Antibody variants against methionine–tRNA ligase

The target, methionine–tRNA ligase (residues unprefixed): MTTENGDEAMISYQDFKKVELKVGKVLSVEDHPNADKLLVIRVDLGEETPRTLVAGLKPYYRPEQLEGRRVVVVANLEPAQLRGVASNGMLLAAQDGETVSVLTPDADVAPGSTVL

The starting antibody Fv (heavy chain H:, light chain L:, each numbered sequentially): VH: EVQLVESGGGLVQPGGSLRLSCAASGFTFSKHYMNWVRQAPGKGLEWVGEIEYERNDYTTHYAESVKGRFTISRDDSKNSLYLQMNSLKTEDTAVYYCAREVIGLLPRGAGSTGLDPWGQGTTVTVSS VL: DIVMTQTPLSLSVTPGQPASISCKSSQSLVINEEHSELNWVLQKPGQSPQRLIYEVSKRASGVPDRFSGSGSGTDFTLKISRVEAEDVGVYYCMQDIIRLTFGQGTKLEIK

Folding the sequences together gives this model.
């Protein structure tokens, strides 16, 4: 029984609190070597070292449109290997038909800021 | 209604050239990757190549069998996809289809929902 | 390139009986944790190819529910629970993760 689909059931506040969302700053963006639609993104989350994320944003963004941007990241998602590159978190974006838009805070907040 | 219509096929001698066109309507052409796929008589489908769109600098990818001889281009102002075929060989005899690639965003990824739609095809015959 | 291998290459089925087509990829088609990027295409006699199944198991619009796709990683199956005369054609699996490739095709005929 899942709570994630188009007719999703309600979740508890305690379940929501399990998800850690943080602001990141994109440091660099490269094409994925083994998938035509993926980008490899290095993100500053206010941690000692940047994180590597894999995201399906290549069809929608040039690297220079993402570099330097504040983004919203799921910070406590289990790591995954995506076509041979480890992804340590998940960058959030909205989709409206053919439009994909990366979520970003509307003011400059520091990398690592908590998202509630 | 989403439509793709190929044209420009015909009979050509080995070593010759031919330019195929694909006219698109019913969708925002400039926001989609486009593909050429061919089918030799009595044979299966063979991908020819792909062109990305303006945001990706119209990057192209080709099957090894056509690399260096075929060039894919597009004109977004005319909703048109093109295939320039040079140094044609008898092995290039086929029906040539254009097809739209439909891309969807996934958590931690992007997927394709396949090629949809396909055109009706245009026939290229390479023979002496 | 990712090689797609279909079995059988030809299949003759009595109407009303099930059919099953296998597709094996030379590399994993997993694109993220849960999704594999495997599509099925049908080409009916004298027609252009048409999308049948995408993302392993999702039916394209207008595709009857007697068609189902399954599998993960490198091994995928297309099943038709009850073959009808209109199902005649050639079925192809394909991947579009990197430099799109097709399987050889499986010709389905009615006995």

All structures and binding effects described here are computed, not measured.

What happens when L:I31L puts leucine in place of a CDR-L1 isoleucine resting against the target's Leu38? The rank is about the same, and the starting design is kept. Leucine also meets Leu38, so the two similar side chains seem interchangeable here.

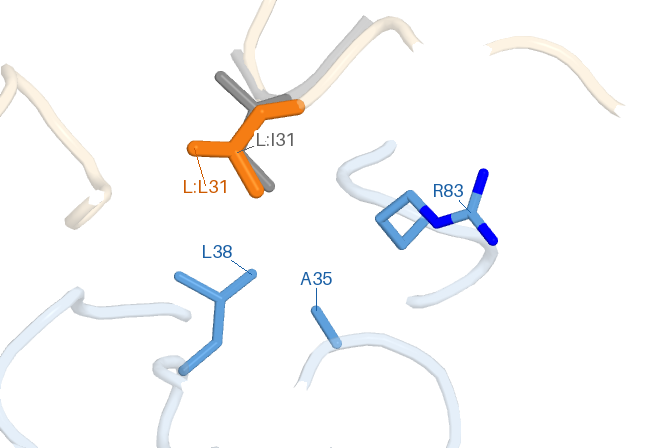
L:I31L, with the old side chain gray, the new one orange, and target residues Ala35, Leu38 and Arg83 blue. The close-ups each come from a single predicted structure, whose polar contacts are dashed; the text goes by what most predictions agree on, which may be fewer bonds.

How does a polar side chain, L:I31Q, fare beside Leu38? Predicted binding hardly changes, and the mutation is dropped. Glutamine still lies against Leu38, suggesting that this contact does not require a purely hydrophobic partner.

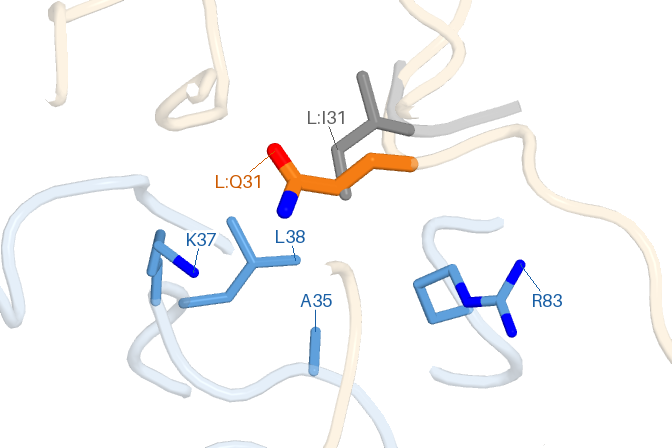
L:I31Q near Ala35, Lys37, Leu38 and Arg83.

In CDR-H1, H:His32 hydrogen-bonds to Glu98. In CDR-H3, H:Arg108 lies against Leu77, Leu82 and Met90 and bonds to the backbones of Glu78 and Gly89. What do H:H32Y and H:R108I do together? The pair ranks worse. Tyrosine keeps the Glu98 bond, but isoleucine trades all those arginine contacts for a backbone bond with Gly56. Losing arginine's reach and polar tip is a plausible cause, though neither mutation is tested alone.

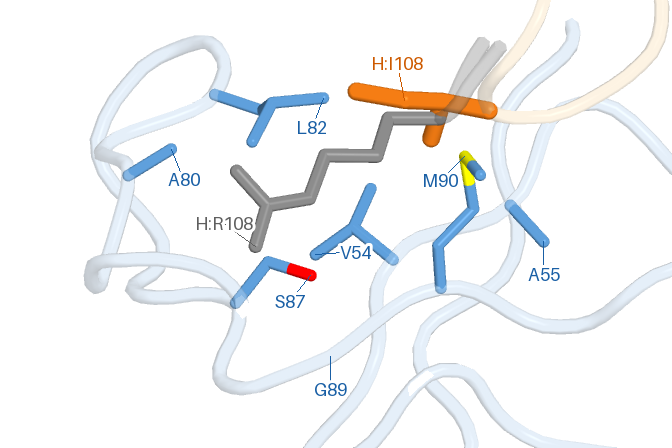
H:R108I with Val54, Leu82, Gly89 and Met90.

H:Ile103 in CDR-H3 touches Lys37 and Pro59. Does enlarging it with H:I103W matter? The variant ranks about level and is set aside. Tryptophan touches the same residues, so there appears to be room for bulk but no reward for it.

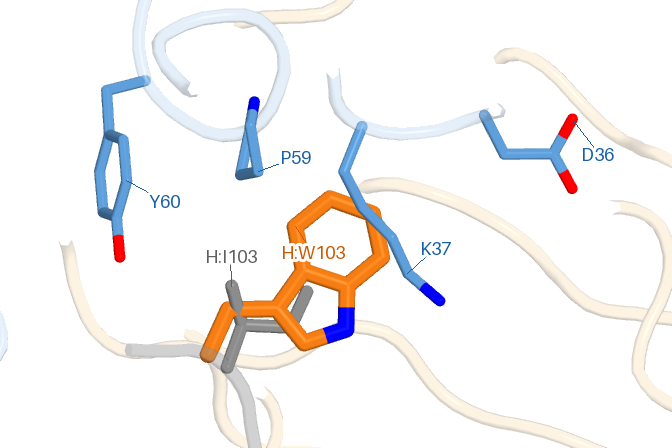
H:I103W beside Asp36, Lys37, Pro59 and Tyr60.

L:Ile97 in CDR-L3 contacts Ala35 and Arg83 and shares a backbone hydrogen bond with Asp36. What if L:I97K accompanies H:I103D, at the Lys37 and Pro59 contact, and H:R108Q, at the patch around Met90? This design is predicted to bind far more weakly. It cannot be placed reliably on the target, so no contacts explain the result. Putting charges at two hydrophobic contacts may contribute.

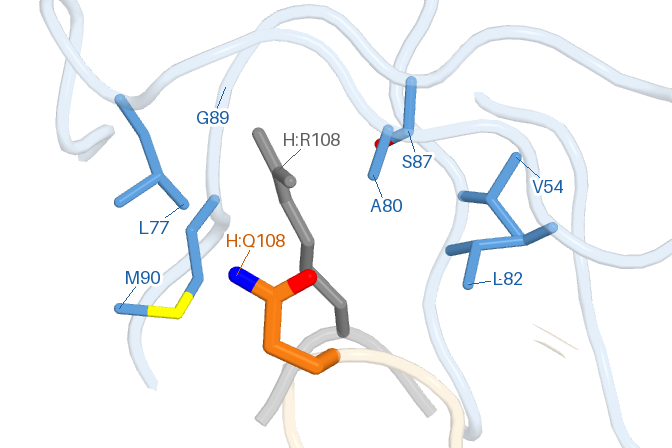
H:R108Q with Leu77, Leu82, Gly89 and Met90.

H:K31N changes a CDR-H1 lysine that grazes Glu98 and Thr99, while L:I31F puts a ring at the Leu38 contact. How does this step compare? It ranks below the starting design. Asparagine bonds to Glu98 and phenylalanine still meets Leu38, while CDR-H3 gains backbone bonds to Gly56 and H:Leu105 leaves Val100. These mixed changes offer no clear explanation.

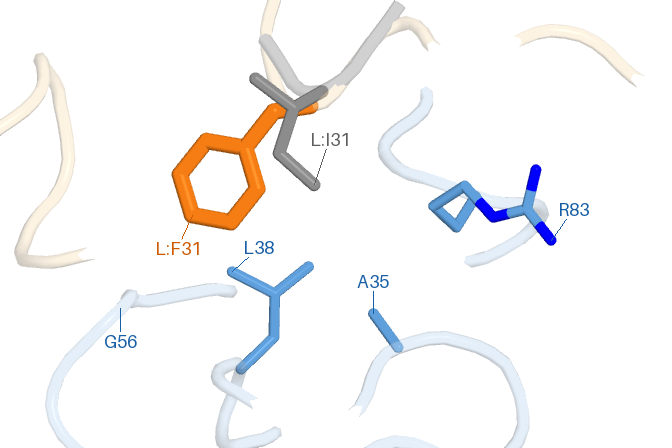
L:I31F near Ala35, Leu38, Gly56 and Arg83.

H:Asn56 in CDR-H2 bonds to the Lys58 backbone, H:Ile103 meets Lys37 and Pro59, and L:Glu33 in CDR-L1 touches Ala80. What follows from H:N56G, H:I103T and L:E33M? Predicted binding is much the same, and none is kept. Glycine loses its target contact, threonine keeps Lys37 and bonds to Tyr60, and methionine stays on Ala80. Gains and losses may cancel.

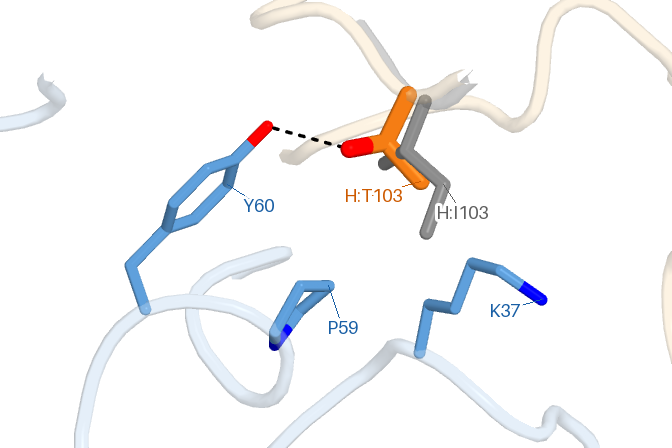
H:I103T beside Lys37, Pro59 and Tyr60.

H:Gly111 in CDR-H3 has no lasting contact with the target. What does adding a side chain through H:G111L do? The variant is predicted to bind more tightly and becomes the best design so far. Leucine settles against Lys37 and Gly56, and H:Tyr33 and H:Thr113 also meet Lys37. Covering the lysine's hydrocarbon stem probably outweighs the contacts lost elsewhere, including those with Ala80 and Leu82.

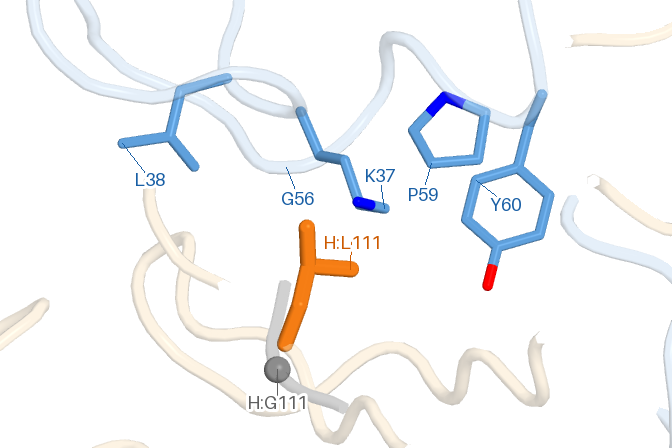
H:G111L with Lys37, Leu38, Gly56 and Pro59.

In CDR-H2, H:Tyr53 rests on Pro59 and H:Arg55 on Tyr60, each bonding to its partner's backbone. How do H:Y53N and H:R55I fare? Together they rank better, and both are carried forward. Asparagine preserves the Pro59 bond, while isoleucine lies along Tyr60, Tyr61 and Arg62 and retains a backbone bond to Arg62. Broader nonpolar contact may help, although this step does not separate the mutations.

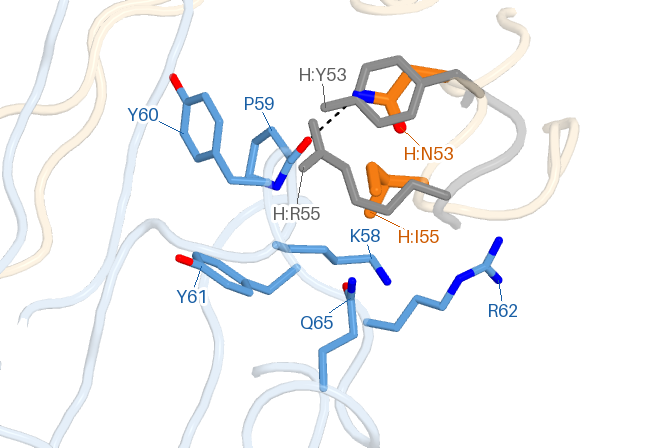
H:R55I and H:Y53N beside Pro59, Tyr60, Tyr61 and Arg62.

H:Gly109 in CDR-H3 skims Leu38, Val54, Ala55, Gly56 and Leu82, and L:Gln27 in CDR-L1 now only brushes Arg83. What comes of H:G109T with L:Q27Y? Weaker binding is predicted. Threonine makes only glancing contact, tyrosine makes none that lasts, and H:Leu111 leaves Lys37 and Gly56. A branched residue in place of glycine may reshape the loop.

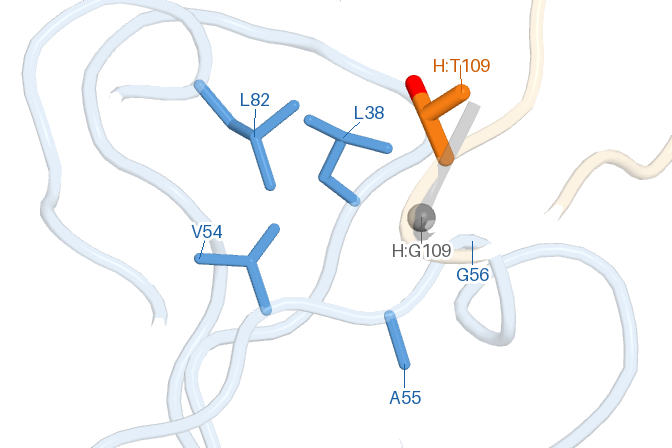
H:G109T near Leu38, Val54, Gly56 and Leu82.

H:Tyr33 in CDR-H1 lies against Lys37 and Pro59, and L:Ile97 against Ala35 and Arg83. Where do H:Y33I and L:I97H leave the design? It ranks far worse than the best design so far. The new isoleucine scarcely reaches Lys37, and histidine keeps only the backbone bond with Asp36. Lost side-chain packing at either site could be responsible.

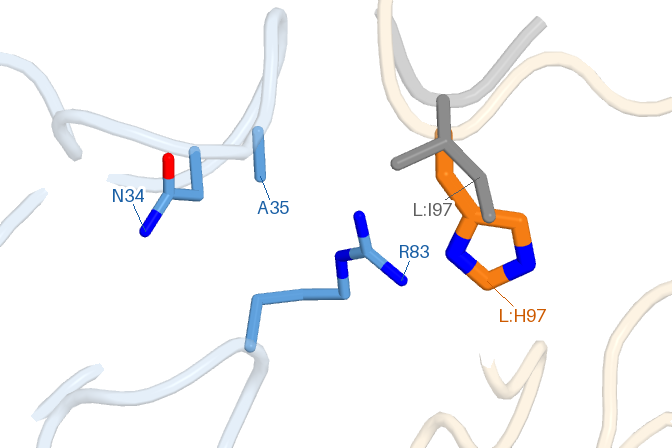
L:I97H with Asn34, Ala35 and Arg83.

What is the effect of H:T113S, which trims a methyl group from a CDR-H3 residue touching Lys37? The rank holds about steady, and threonine stays. Serine still reaches Lys37, so the methyl seems dispensable.

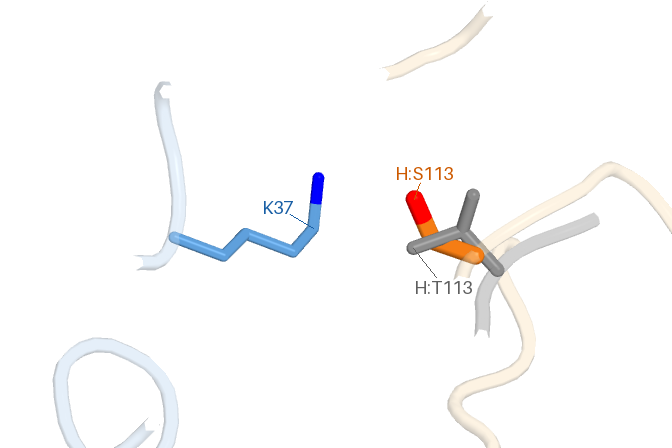
H:T113S beside Lys37.

H:His32 bonds to Glu98, H:Arg108 meets Leu77, Met90 and the Glu78 backbone, and L:Ile98 in CDR-L3 touches Asn34 and Asp36. How do H:H32N, H:R108W and L:I98R combine? Predicted binding is far weaker. The new arginine forms a salt bridge with Asp36 and tryptophan meets Leu77 and Leu82, but the Glu98 and Glu78 bonds vanish and H:Leu111 loses its packing. Those losses likely outweigh the new charge pair.

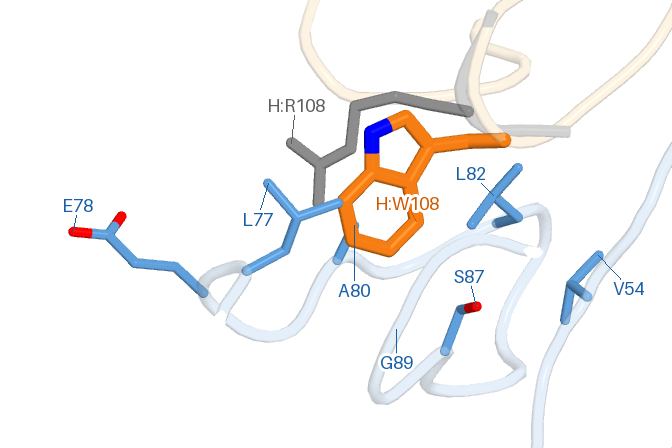
H:R108W with Leu77, Glu78, Ala80 and Leu82.

H:Ile103 contacts Lys37 and Pro59, neighboring H:Gly104 grazes Tyr60 and Gln95, and the backbone of L:Val30 in CDR-L1 bonds to Arg83. What about H:I103V, H:G104R and L:V30L? The trio ranks better and is carried forward. Valine keeps only Lys37, while arginine and leucine make just faint contact. The contacts do not explain the gain, and no single mutation can be credited.

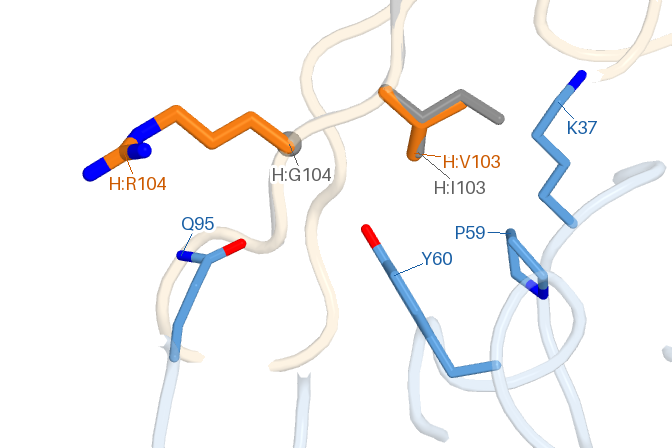
H:I103V and H:G104R near Lys37, Pro59, Tyr60 and Gln95.

L:Asn32 in CDR-L1 touches Leu82, and L:Asp96 in CDR-L3 forms a salt bridge with Lys37. Do L:N32Y and L:D96R shift the ranking? It stays about the same, so neither is retained. Tyrosine covers Ala80 as well as Leu82, while arginine pairs with Asp36 but sits near the positive Lys37. Attraction and repulsion may balance.

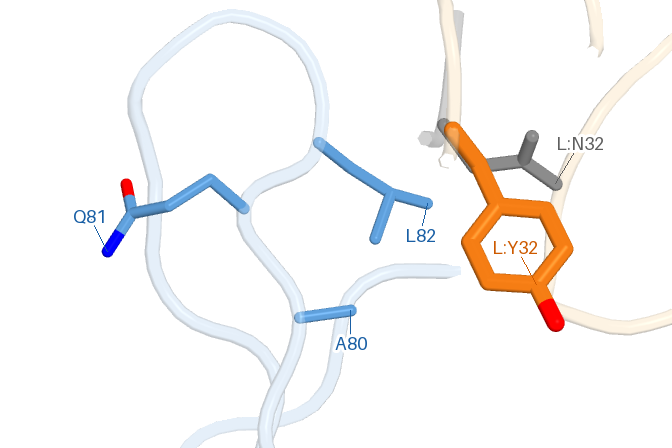
L:N32Y beside Ala80, Gln81 and Leu82.

H:Ile55 spans Tyr60 to Arg62, H:Val103 touches Lys37, and L:Glu33 meets Ala80 and bonds to the Gln81 backbone. What results from H:I55R, H:V103L and L:E33D? The variant is predicted to bind more weakly. Leucine adds Pro59, but arginine packs against Tyr60 alone and the shorter aspartate loses touch with the target. Either loss could account for the decline.

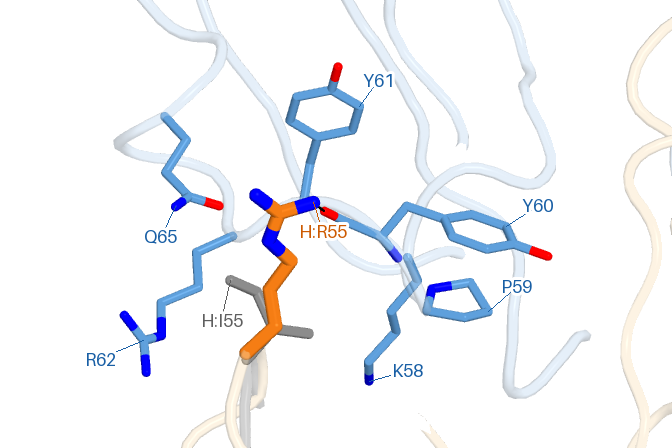
H:I55R with Pro59, Tyr60, Tyr61 and Arg62.

H:Asn56 rests against Lys58 and bonds to its backbone. How does H:N56P compare? Proline ranks worse. It keeps the packing and gains a backbone bond to Arg62, but loses the bond to Lys58. Since glycine gave up that bond without an evident cost in an earlier combination, proline's rigidity may also matter.

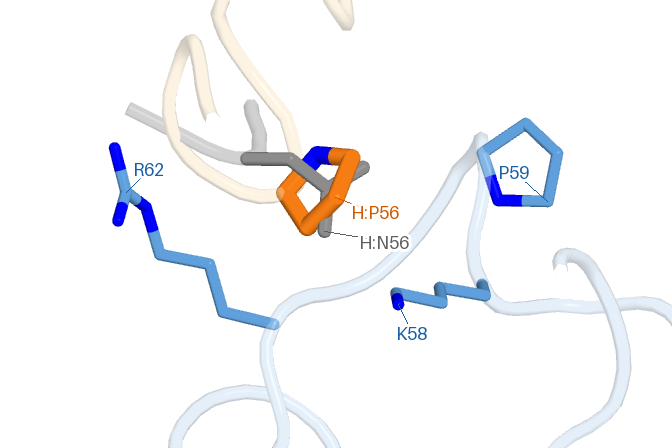
H:N56P near Lys58, Pro59 and Arg62.

The best design overall ranks far better than the start and has a confidently predicted interface. It carries H:Y53N, H:R55I, H:I103V, H:G104R, H:G111L and L:V30L.

Its sequence: VH: EVQLVESGGGLVQPGGSLRLSCAASGFTFSKHYMNWVRQAPGKGLEWVGEIENEINDYTTHYAESVKGRFTISRDDSKNSLYLQMNSLKTEDTAVYYCAREVVRLLPRGALSTGLDPWGQGTTVTVSS VL: DIVMTQTPLSLSVTPGQPASISCKSSQSLLINEEHSELNWVLQKPGQSPQRLIYEVSKRASGVPDRFSGSGSGTDFTLKISRVEAEDVGVYYCMQDIIRLTFGQGTKLEIK

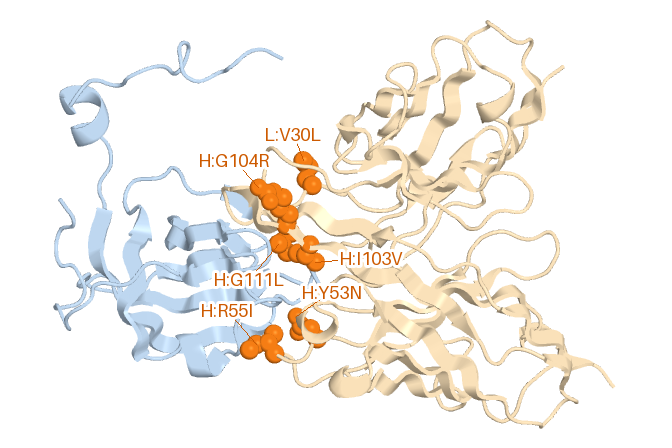
The final complex, with the target pale blue, the binder pale orange and side chains that differ from the start as orange spheres.

The predictions favor a binder that surrounds Lys37, with acidic H:Glu101 and L:Asp96 meeting its charge and H:Tyr33, H:Val103, H:Leu111 and H:Thr113 packed around it. Leucine at H:111 is the one gain traced to a single mutation, whereas H:103 accepts varied sizes. Along Lys58 to Arg62, they favor hydrophobic H:Ile55 with hydrogen-bonding asparagines at H:53 and H:56. The best design also keeps isoleucines at L:97 and L:98 against Asn34 to Asp36, the long H:Arg108 reaching Met90, and H:His32 bonded to Glu98.

The predictions disfavor proline at H:56. They also argue against replacing H:Tyr33, H:Arg108, H:Gly109, L:Ile97 or L:Ile98, or shortening L:Glu33, although that evidence comes only from combined mutations.